Scientist: The target is a hydrogenase maturation protease from an Acidimicrobiia bacterium, or possibly one domain of it. The site lies along its last helix and a neighbouring loop, and the starting design is an 85-residue minibinder.

Target: MGETAVVCVGNPARSDDGVGSLIAEELSRSPVPVPVHRCNGEPGELLDLWRHLDRVILVDAVVTGRSEPGTVHVLHAGSEPLPVVSHASSHGIGVPESIELARSLQQLPGDVRLVGIEAGSLEAGTELTPAVRAAIPDAVAQILAEIEDA

Starting design: NASREAYEEIVEYARERLEDEGFIERVREEVAEELGEEGADLFERYVRRRKLRGLVELFRKSKSPEARALLFFIIRILLLVKKNQ

Structure prediction before any mutation:
């Protein structure tokens, strides 16, 4: 396995869209054998972060409408587009769109994984909903599995 | 350098903990208390076979704070060992 990194995406000022920042903080409390980056979701920054990686593990709030808030999804987008997944991040271009942009530019890592946490609220504010806050340990454990998985 | 040496010590500690039969048995007992002998047998198999994904599945199924803390610790140290083989 070549280079792998985790990229935690989110906006801490938008309720559950801040979950990626808290997950990054939790990951920093102990050694993790790969780099962990924070990102607000801006496409250029994402492309720069992942351009030389073999695997990128993206962590972000998602809104699918099909699962309870706090549900932890694992989605793969290497050679194929992500399935129908609504992004929960900033207005405009989200993570799925940034993935497709990178694919069209041949700058997408061959192995792209999204650990998505179903959001309950994206209203202005810094507080996570209880369900999303409670999901953080499960999301962190899942990220560790994705770092290891061949 | 000092950062690399500290990291290597943590990896070696992780290896020693995974080989510590008393510690592994303690984790097995906590899993058995919550998830029964079936769960404990899965835990033991996943640790022996170095199956991180299986341990994460057990962790996510567990509701006991004690079992979750021990399982999470196992997950973290197993990842370090596997990535530094």
């Amino acid at each position: 396995m070549g280079e792998t990194a985790v990229v935690c995406v989110g906006n801490p000022a938008r309720s559950d869209d801040g979950v990626g920042s808290l997950i990054a903080e939790e990951l920093s409390r102990s050694p993790v054998p790969v780099p962990v980056h924070r990102c607000n979701g801006e496409p250029g920054e994402l492309l720069d972060l992942w351009r030389h990686l073999d695997r990128v593990i993206l962590v972000d709030a998602v809104v699918t409408g099909r699962s309870e808030p706090g549900t932890v999804h694992v989605l793969h987008a290497g050679s194929e587009p992500l399935p129908v997944v609504s992004h929960a991040s900033s207005h405009g271009i989200g993570v799925p769109e940034s993935i497709e942009l990178a694919r069209s530019l041949q700058q997408l890592p061959g192995d792209v994984r999204l650990v998505g946490i179903e959001a309950g609220s994206l209203e202005a504010g810094t507080e996570l909903t209880p369900a999303v806050r409670a999901a953080i340990p499960d999301a962190v454990a899942q990220i560790l599995a994705e770092i290891e998985d061949a | 350098n000092a950062s690399r040496e500290a990291y290597e010590e943590i990896v070696e500690y992780a290896r020693e903990r995974l080989e510590d039969e008393g510690f592994i048995e303690r984790v097995r007992e906590e899993v058995a208390e919550e998830l029964g002998e079936e769960g404990a047998d899965l835990f033991e198999r996943y640790v022996r076979r170095r199956k991180l994904r299986g341990l994460v599945e057990l962790f996510r199924k567990s509701k006991s704070p004690e079992a979750r803390a021990l399982l999470f610790f196992i997950i973290r140290i197993l990842l370090l060992v596997k990535k530094n083989q």

Colleague: The binder's fourth and fifth helices cover the target's P137 to D149 and reach its loop from S30 to P33. Every structure and effect on binding here comes from computer prediction, not measurement.

Scientist: Each mutant builds on the best design so far, initially the start. Take L to E at position 52 with V to A at position 56. The binder's L52 rests against the target's E148, and V56 against its A141, Q142 and A145. Better or worse?

Colleague: Far worse, with predicted binding dropping and no reliable placement on the target. Glutamate may repel the target's E148, while alanine may leave a gap.

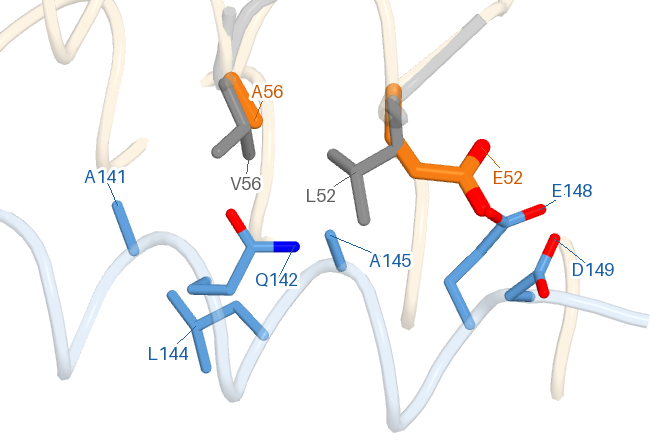
Mutations at 52 (L to E) and 56 (V to A), overlaid on the earlier pose near the target's A141, A145 and E148, with old side chains gray, new ones orange and target residues blue. Each close-up shows one of several predicted models, with close polar atoms joined by dashes; the text follows the consensus of the predictions, so the two can differ.

Scientist: What is expected from R to I at position 53 with L to Y at position 80? R53 forms a salt bridge with the target's D149, and L80 touches its P31.

Colleague: Much diminished binding is predicted, and the complex becomes uncertain. Isoleucine cannot keep the salt bridge, and tyrosine may crowd the loop.

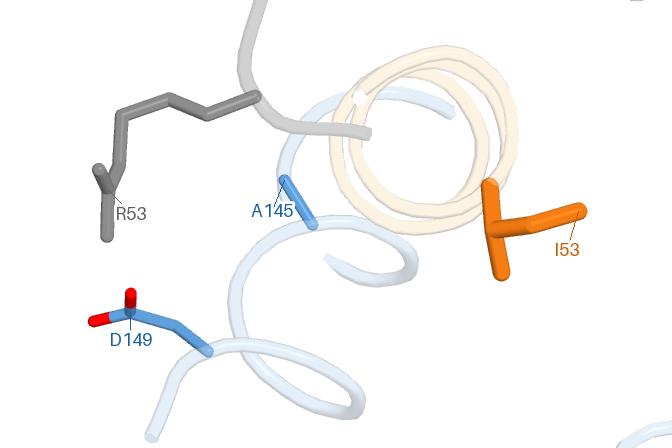
R to I at position 53, overlaid on the earlier pose near the target's A145 and D149.

Scientist: What's the outcome of R to E at position 53 with R to I at position 60? Besides R53's salt bridge, R60 touches the target's V72 and D138 and hydrogen bonds to its Q142.

Colleague: A large predicted reduction, without a dependable pose. Two positive charges go and a negative one arrives, which likely suits this acidic helix poorly.

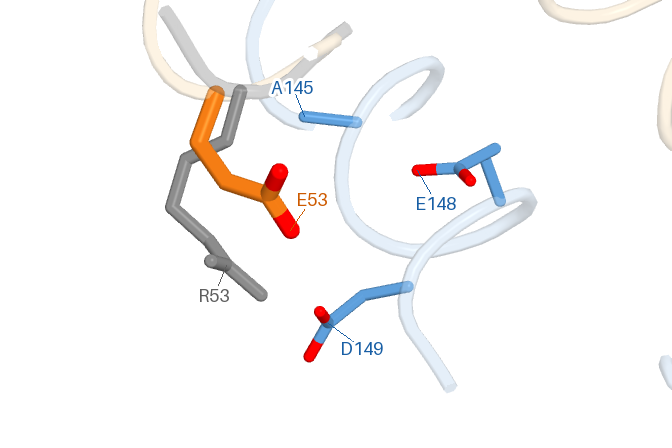
R to E at position 53, overlaid on the earlier pose near the target's E148 and D149.

Scientist: Is binding better after L to Y at position 52 with R to K at position 76? L52 meets the target's E148, while R76 lies against its S30 and hydrogen bonds to that backbone.

Colleague: No, it's predicted to be far worse, with no convincing arrangement. Tyrosine may be too bulky, or lysine may not reproduce arginine's bonding.

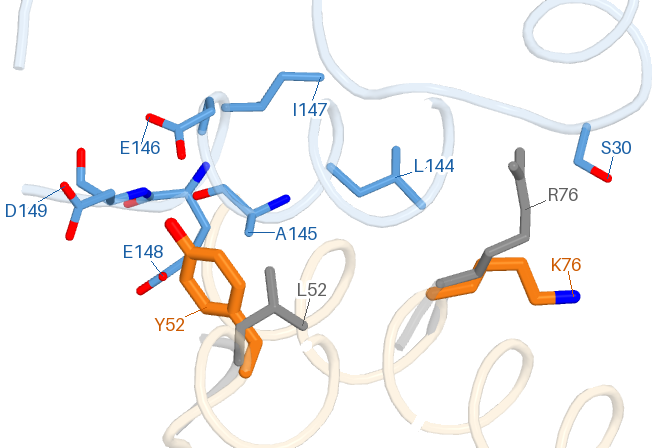
Mutations at 52 (L to Y) and 76 (R to K), overlaid on the earlier pose near the target's S30 and E148.

Scientist: Suppose I'm considering ordering R to P at position 53, replacing the partner of the target's D149. Better or worse?

Colleague: Predicted binding falls sharply, and the binder finds no clear position. Proline removes the charge and also constrains the helix backbone, so either could be responsible.

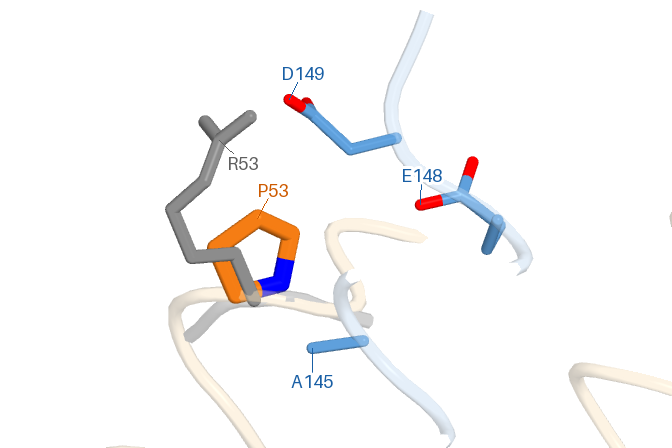
R to P at position 53, overlaid on the earlier pose near the target's A145 and D149.

Scientist: What should I expect from Y to K at position 46 with K to F at position 83? Y46 has no consistent target contact. K83 touches the target's P33 and I147, hydrogen bonding to the latter's backbone.

Colleague: Binding is predicted to improve, so both mutations are kept. F83 gives up the hydrogen bond but covers the target's P33, V34, I147 and E148. A ring plausibly suits that largely nonpolar patch, though K46, also without steady contact, could contribute.

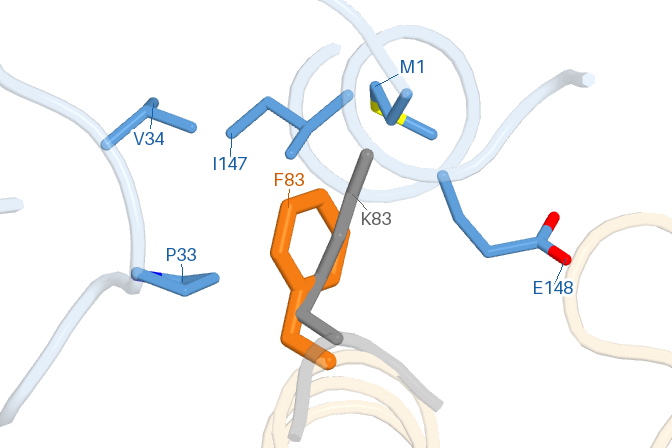
K to F at position 83, beside the target's P33, V34, I147 and E148.

Scientist: And the outcome of F to L at position 83, replacing the ring on that patch?

Colleague: A predicted reduction, so phenylalanine stays. L83 reaches only the target's P33, and the binder's L80 loses the target's P31. Being hydrophobic seems insufficient without the ring's breadth.

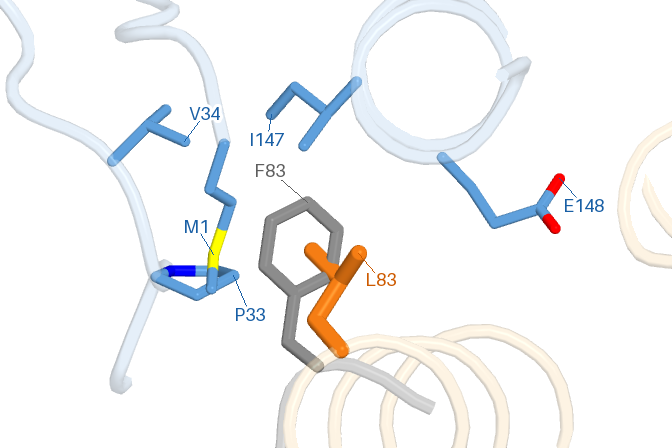
F to L at position 83, beside the target's P33, V34 and I147.

Scientist: Is binding better after L to V at position 52, where leucine leans on the target's E148?

Colleague: Yes, the prediction is better, making this the best design so far. V52 keeps that contact and adds a backbone hydrogen bond to it. The binder's R53 gains hydrogen bonds with the target's A145 and E148, although F83 slips off the target's V34. A shorter side chain may let the helix settle closer.

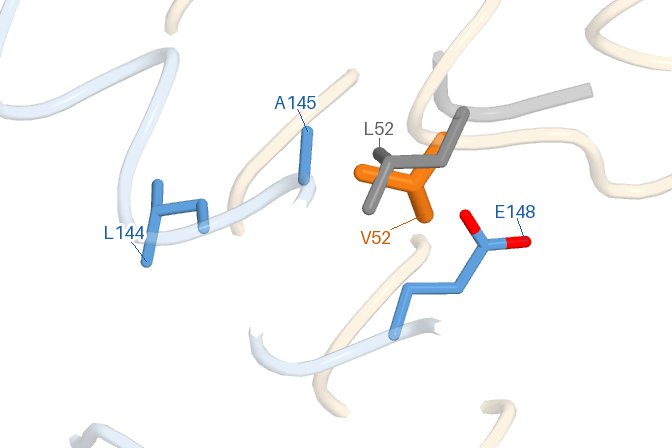
L to V at position 52, beside the target's A145 and E148.

Scientist: Would I to L at position 10 with I to R at position 75 bind better or worse? I10 touches the target's P31, and I75 its L144.

Colleague: Far worse in the prediction, with no trustworthy pose. A charge against the target's nonpolar L144 is the likelier problem, but the milder mutation isn't tested separately.

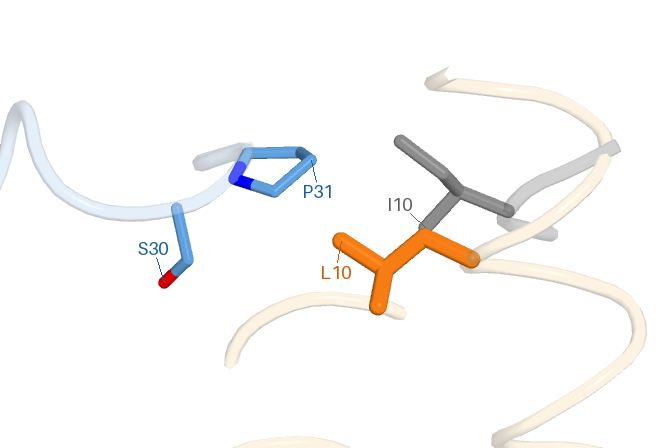
I to L at position 10, overlaid on the earlier pose near the target's S30 and P31.

Scientist: What is expected from R to Y at position 76 with F to M at position 83? R76 now hydrogen bonds to the target's S30 and L27 backbone, and F83 covers its P33 and I147.

Colleague: The modelled binding is greatly diminished. Y76 lies on the target's S30 and P31, bonding to the P31 backbone, while M83 retains only P33. The binder's R53 loses its recently gained hydrogen bonds. Those losses may outweigh a few new contacts elsewhere.

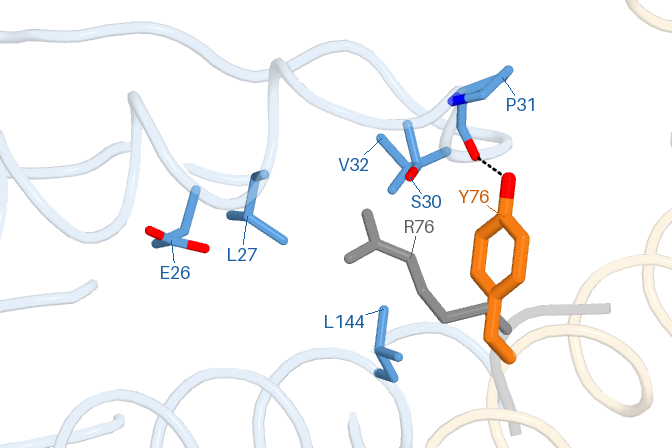
R to Y at position 76, beside the target's L27, S30 and P31.

Scientist: What comes of K to S at position 51 with R to I at position 76? K51, in a loop, just grazes the target's E148, and R76 bonds to its L27 and S30.

Colleague: A predicted improvement, and both carry forward. S51 makes no lasting contact, while I76 sits against the target's S30, P31 and L144. The binder's F83 regains the target's V34, though some contacts elsewhere fade. Nonpolar packing may compensate for the lost hydrogen bonds, but the serine could matter too.

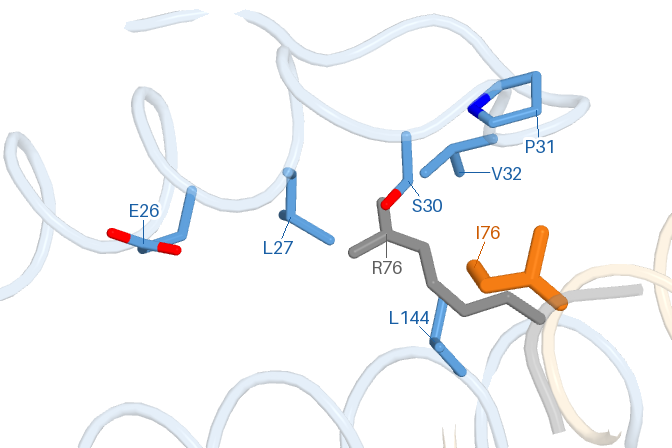
R to I at position 76, beside the target's S30, P31 and L144.

Scientist: Is binding better with V to A at position 56 alone? Valine currently covers the target's A141 and A145.

Colleague: No, it's predicted to be much worse. A56 touches only A141, and the binder's L80 loses the target's P33. Those two target alanines offer little bulk, so the binder probably has to fill the space.

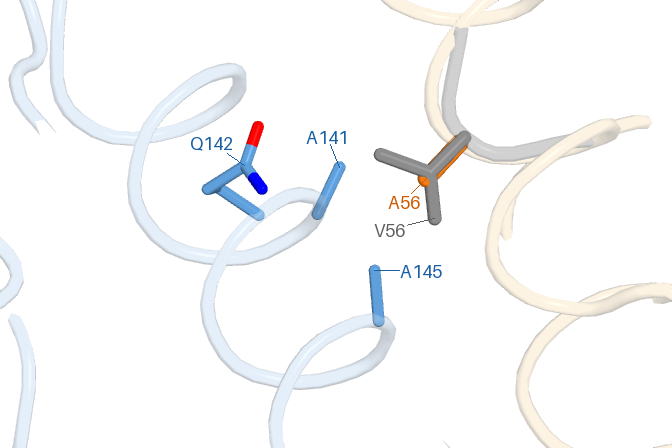
V to A at position 56, beside the target's A141 and A145.

Scientist: Say I order I to G at position 10 with I to R at position 76. I10 touches the target's P31, and I76 its S30, P31 and L144. Better or worse?

Colleague: Worse, with predicted binding dropping, so neither is kept. R76 recovers its bonds to the target's L27 and S30, but G10 loses P31. Glycine may also loosen the binder's first helix, though this pair can't assign blame.

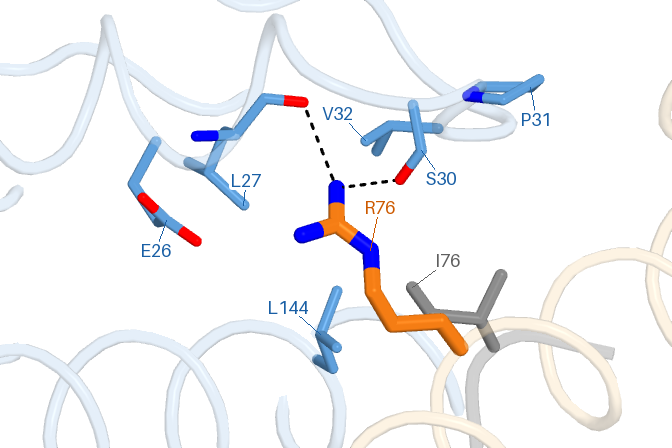
I to R at position 76, beside the target's L27, S30 and P31.

Scientist: What is expected from Y to M at position 7 with E to A at position 19? Y7 only brushes the target's P33, and E19 has no regular contact.

Colleague: Binding is expected to stay about the same, so the best design so far stands. Neither new residue holds onto the target, and the binder's L80 loses the target's P33. Both positions appear peripheral.

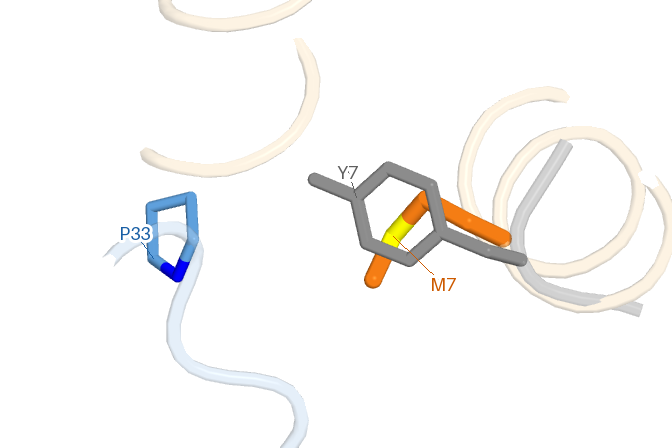
Y to M at position 7, near the target's P33.

Scientist: What's the outcome of F to M at position 72 with I to R at position 76? F72 lies on the target's V140 and L144, and I76 on its S30, P31 and L144.

Colleague: A predicted improvement, and both are kept. M72 rests on the target's V140 and A141. R76 lies along its L27 and S30 and bonds to the backbones of E26, L27 and S30. Flexible methionine may let arginine reach the carbonyls at that helix end. Since arginine also appears in the weaker glycine mutant, its value may depend on its neighbours.

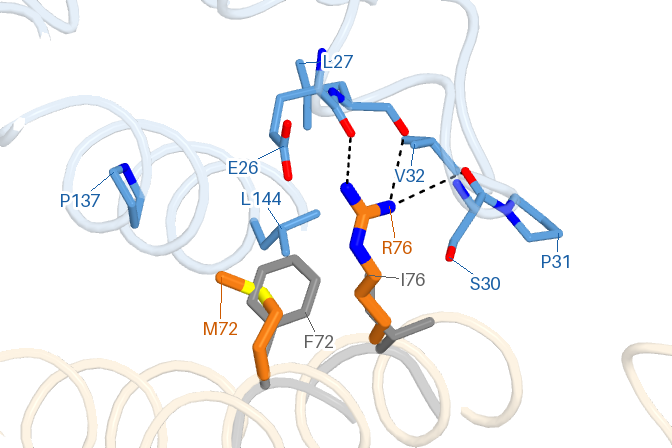
Mutations at 72 (F to M) and 76 (I to R), near the target's E26, L27, S30 and L144.

Scientist: Is binding better after V to G at position 56 with L to R at position 79? V56 covers the target's A141 and A145, and L79 its P33, L144, I147 and E148.

Colleague: No, far worse by prediction, and the placement is unreliable. Glycine removes even more than alanine did, while arginine likely pushes charge into a mostly nonpolar patch.

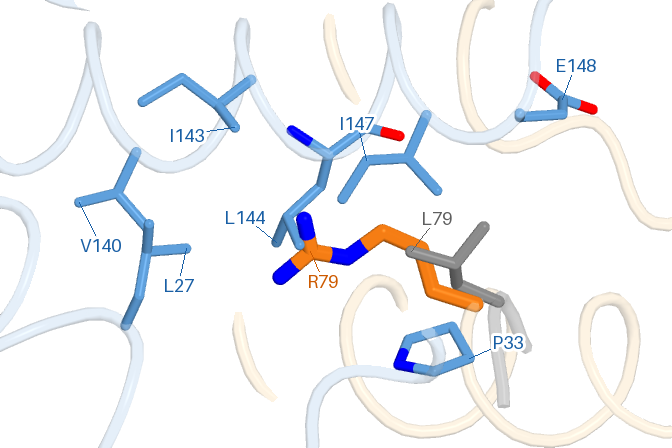
L to R at position 79, overlaid on the earlier pose near the target's P33, L144 and I147.

Scientist: How about R to F at position 53 with V to Y at position 56? R53 now touches the target's A145, pairs with its E146, makes a backbone hydrogen bond with its E148 and sits near its like-charged R113. V56 covers the target's A141 and A145. Better or worse?

Colleague: Predicted binding drops steeply, leaving no credible pose. The salt bridge is forfeited, and two rings may not fit between the helices.

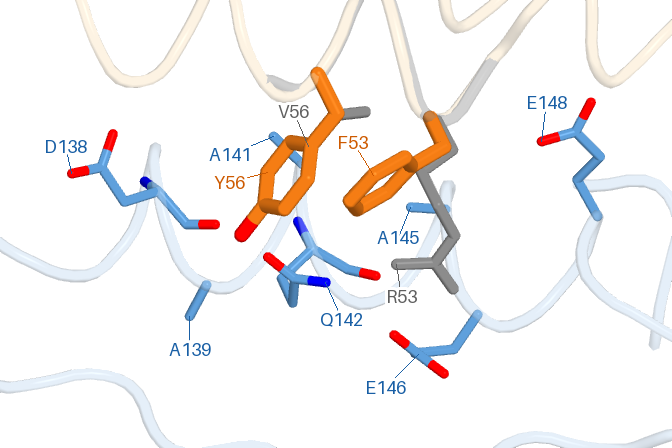
Mutations at 53 (R to F) and 56 (V to Y), overlaid on the earlier pose near the target's A141, A145 and E146.

Scientist: What is expected from V to W at position 56 with R to D at position 76? V56 sits on the target's two alanines, and R76 bonds to its E26, L27 and S30 backbones.

Colleague: Much weaker binding is predicted, with the complex unresolved. Tryptophan is likely oversized, and aspartate cannot donate hydrogen bonds to those carbonyls.

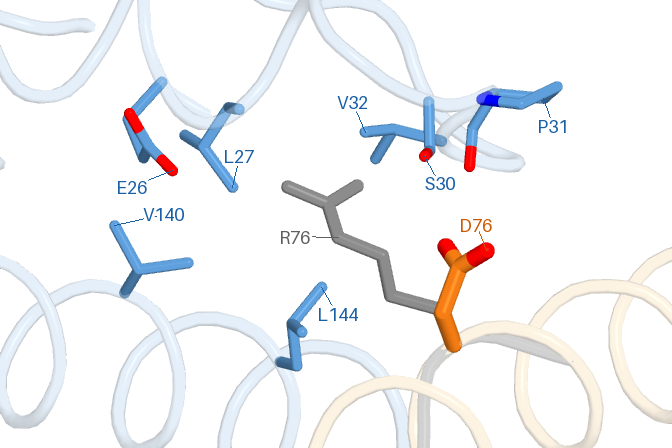
R to D at position 76, overlaid on the earlier pose near the target's E26, L27 and S30.

Scientist: Which design is best overall?

Colleague: The mutant that adds M72 and restores R76, while carrying K46, S51, V52 and F83. Its interface is confidently modelled, and it is predicted to bind far better than the start.

Final design: NASREAYEEIVEYARERLEDEGFIERVREEVAEELGEEGADLFERKVRRRSVRGLVELFRKSKSPEARALLMFIIRILLLVKFNQ

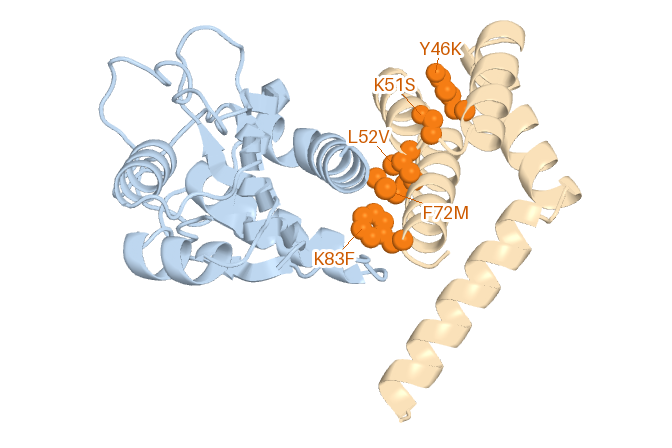
The final complex, with the target pale blue, the binder pale orange and side chains differing from the start as orange spheres.

Scientist: So what does this target want from a binder?

Colleague: The predictions favor a fitted nonpolar centre. On the binder, that means valine at 56 over the target's A141 and A145, with F59, M72, I75 and L79 along the same target helix. Compact valine suits 52, and phenylalanine at 83 spans the target's P33, V34 and I147, while the binder's I10 and L80 cover the loop.

Around that centre, the favored design sets R53, R60, R68 and K82 against the target's acidic residues. Position 76 can take arginine for backbone bonds or isoleucine for packing, depending on context.

The single mutations argue against alanine at 56, leucine at 83 and proline at 53. Less certainly, since the evidence comes from pairs, the predictions disfavor large rings at 52 or 56, charges at 75 or 79, and acidic residues at 52, 53 or 76.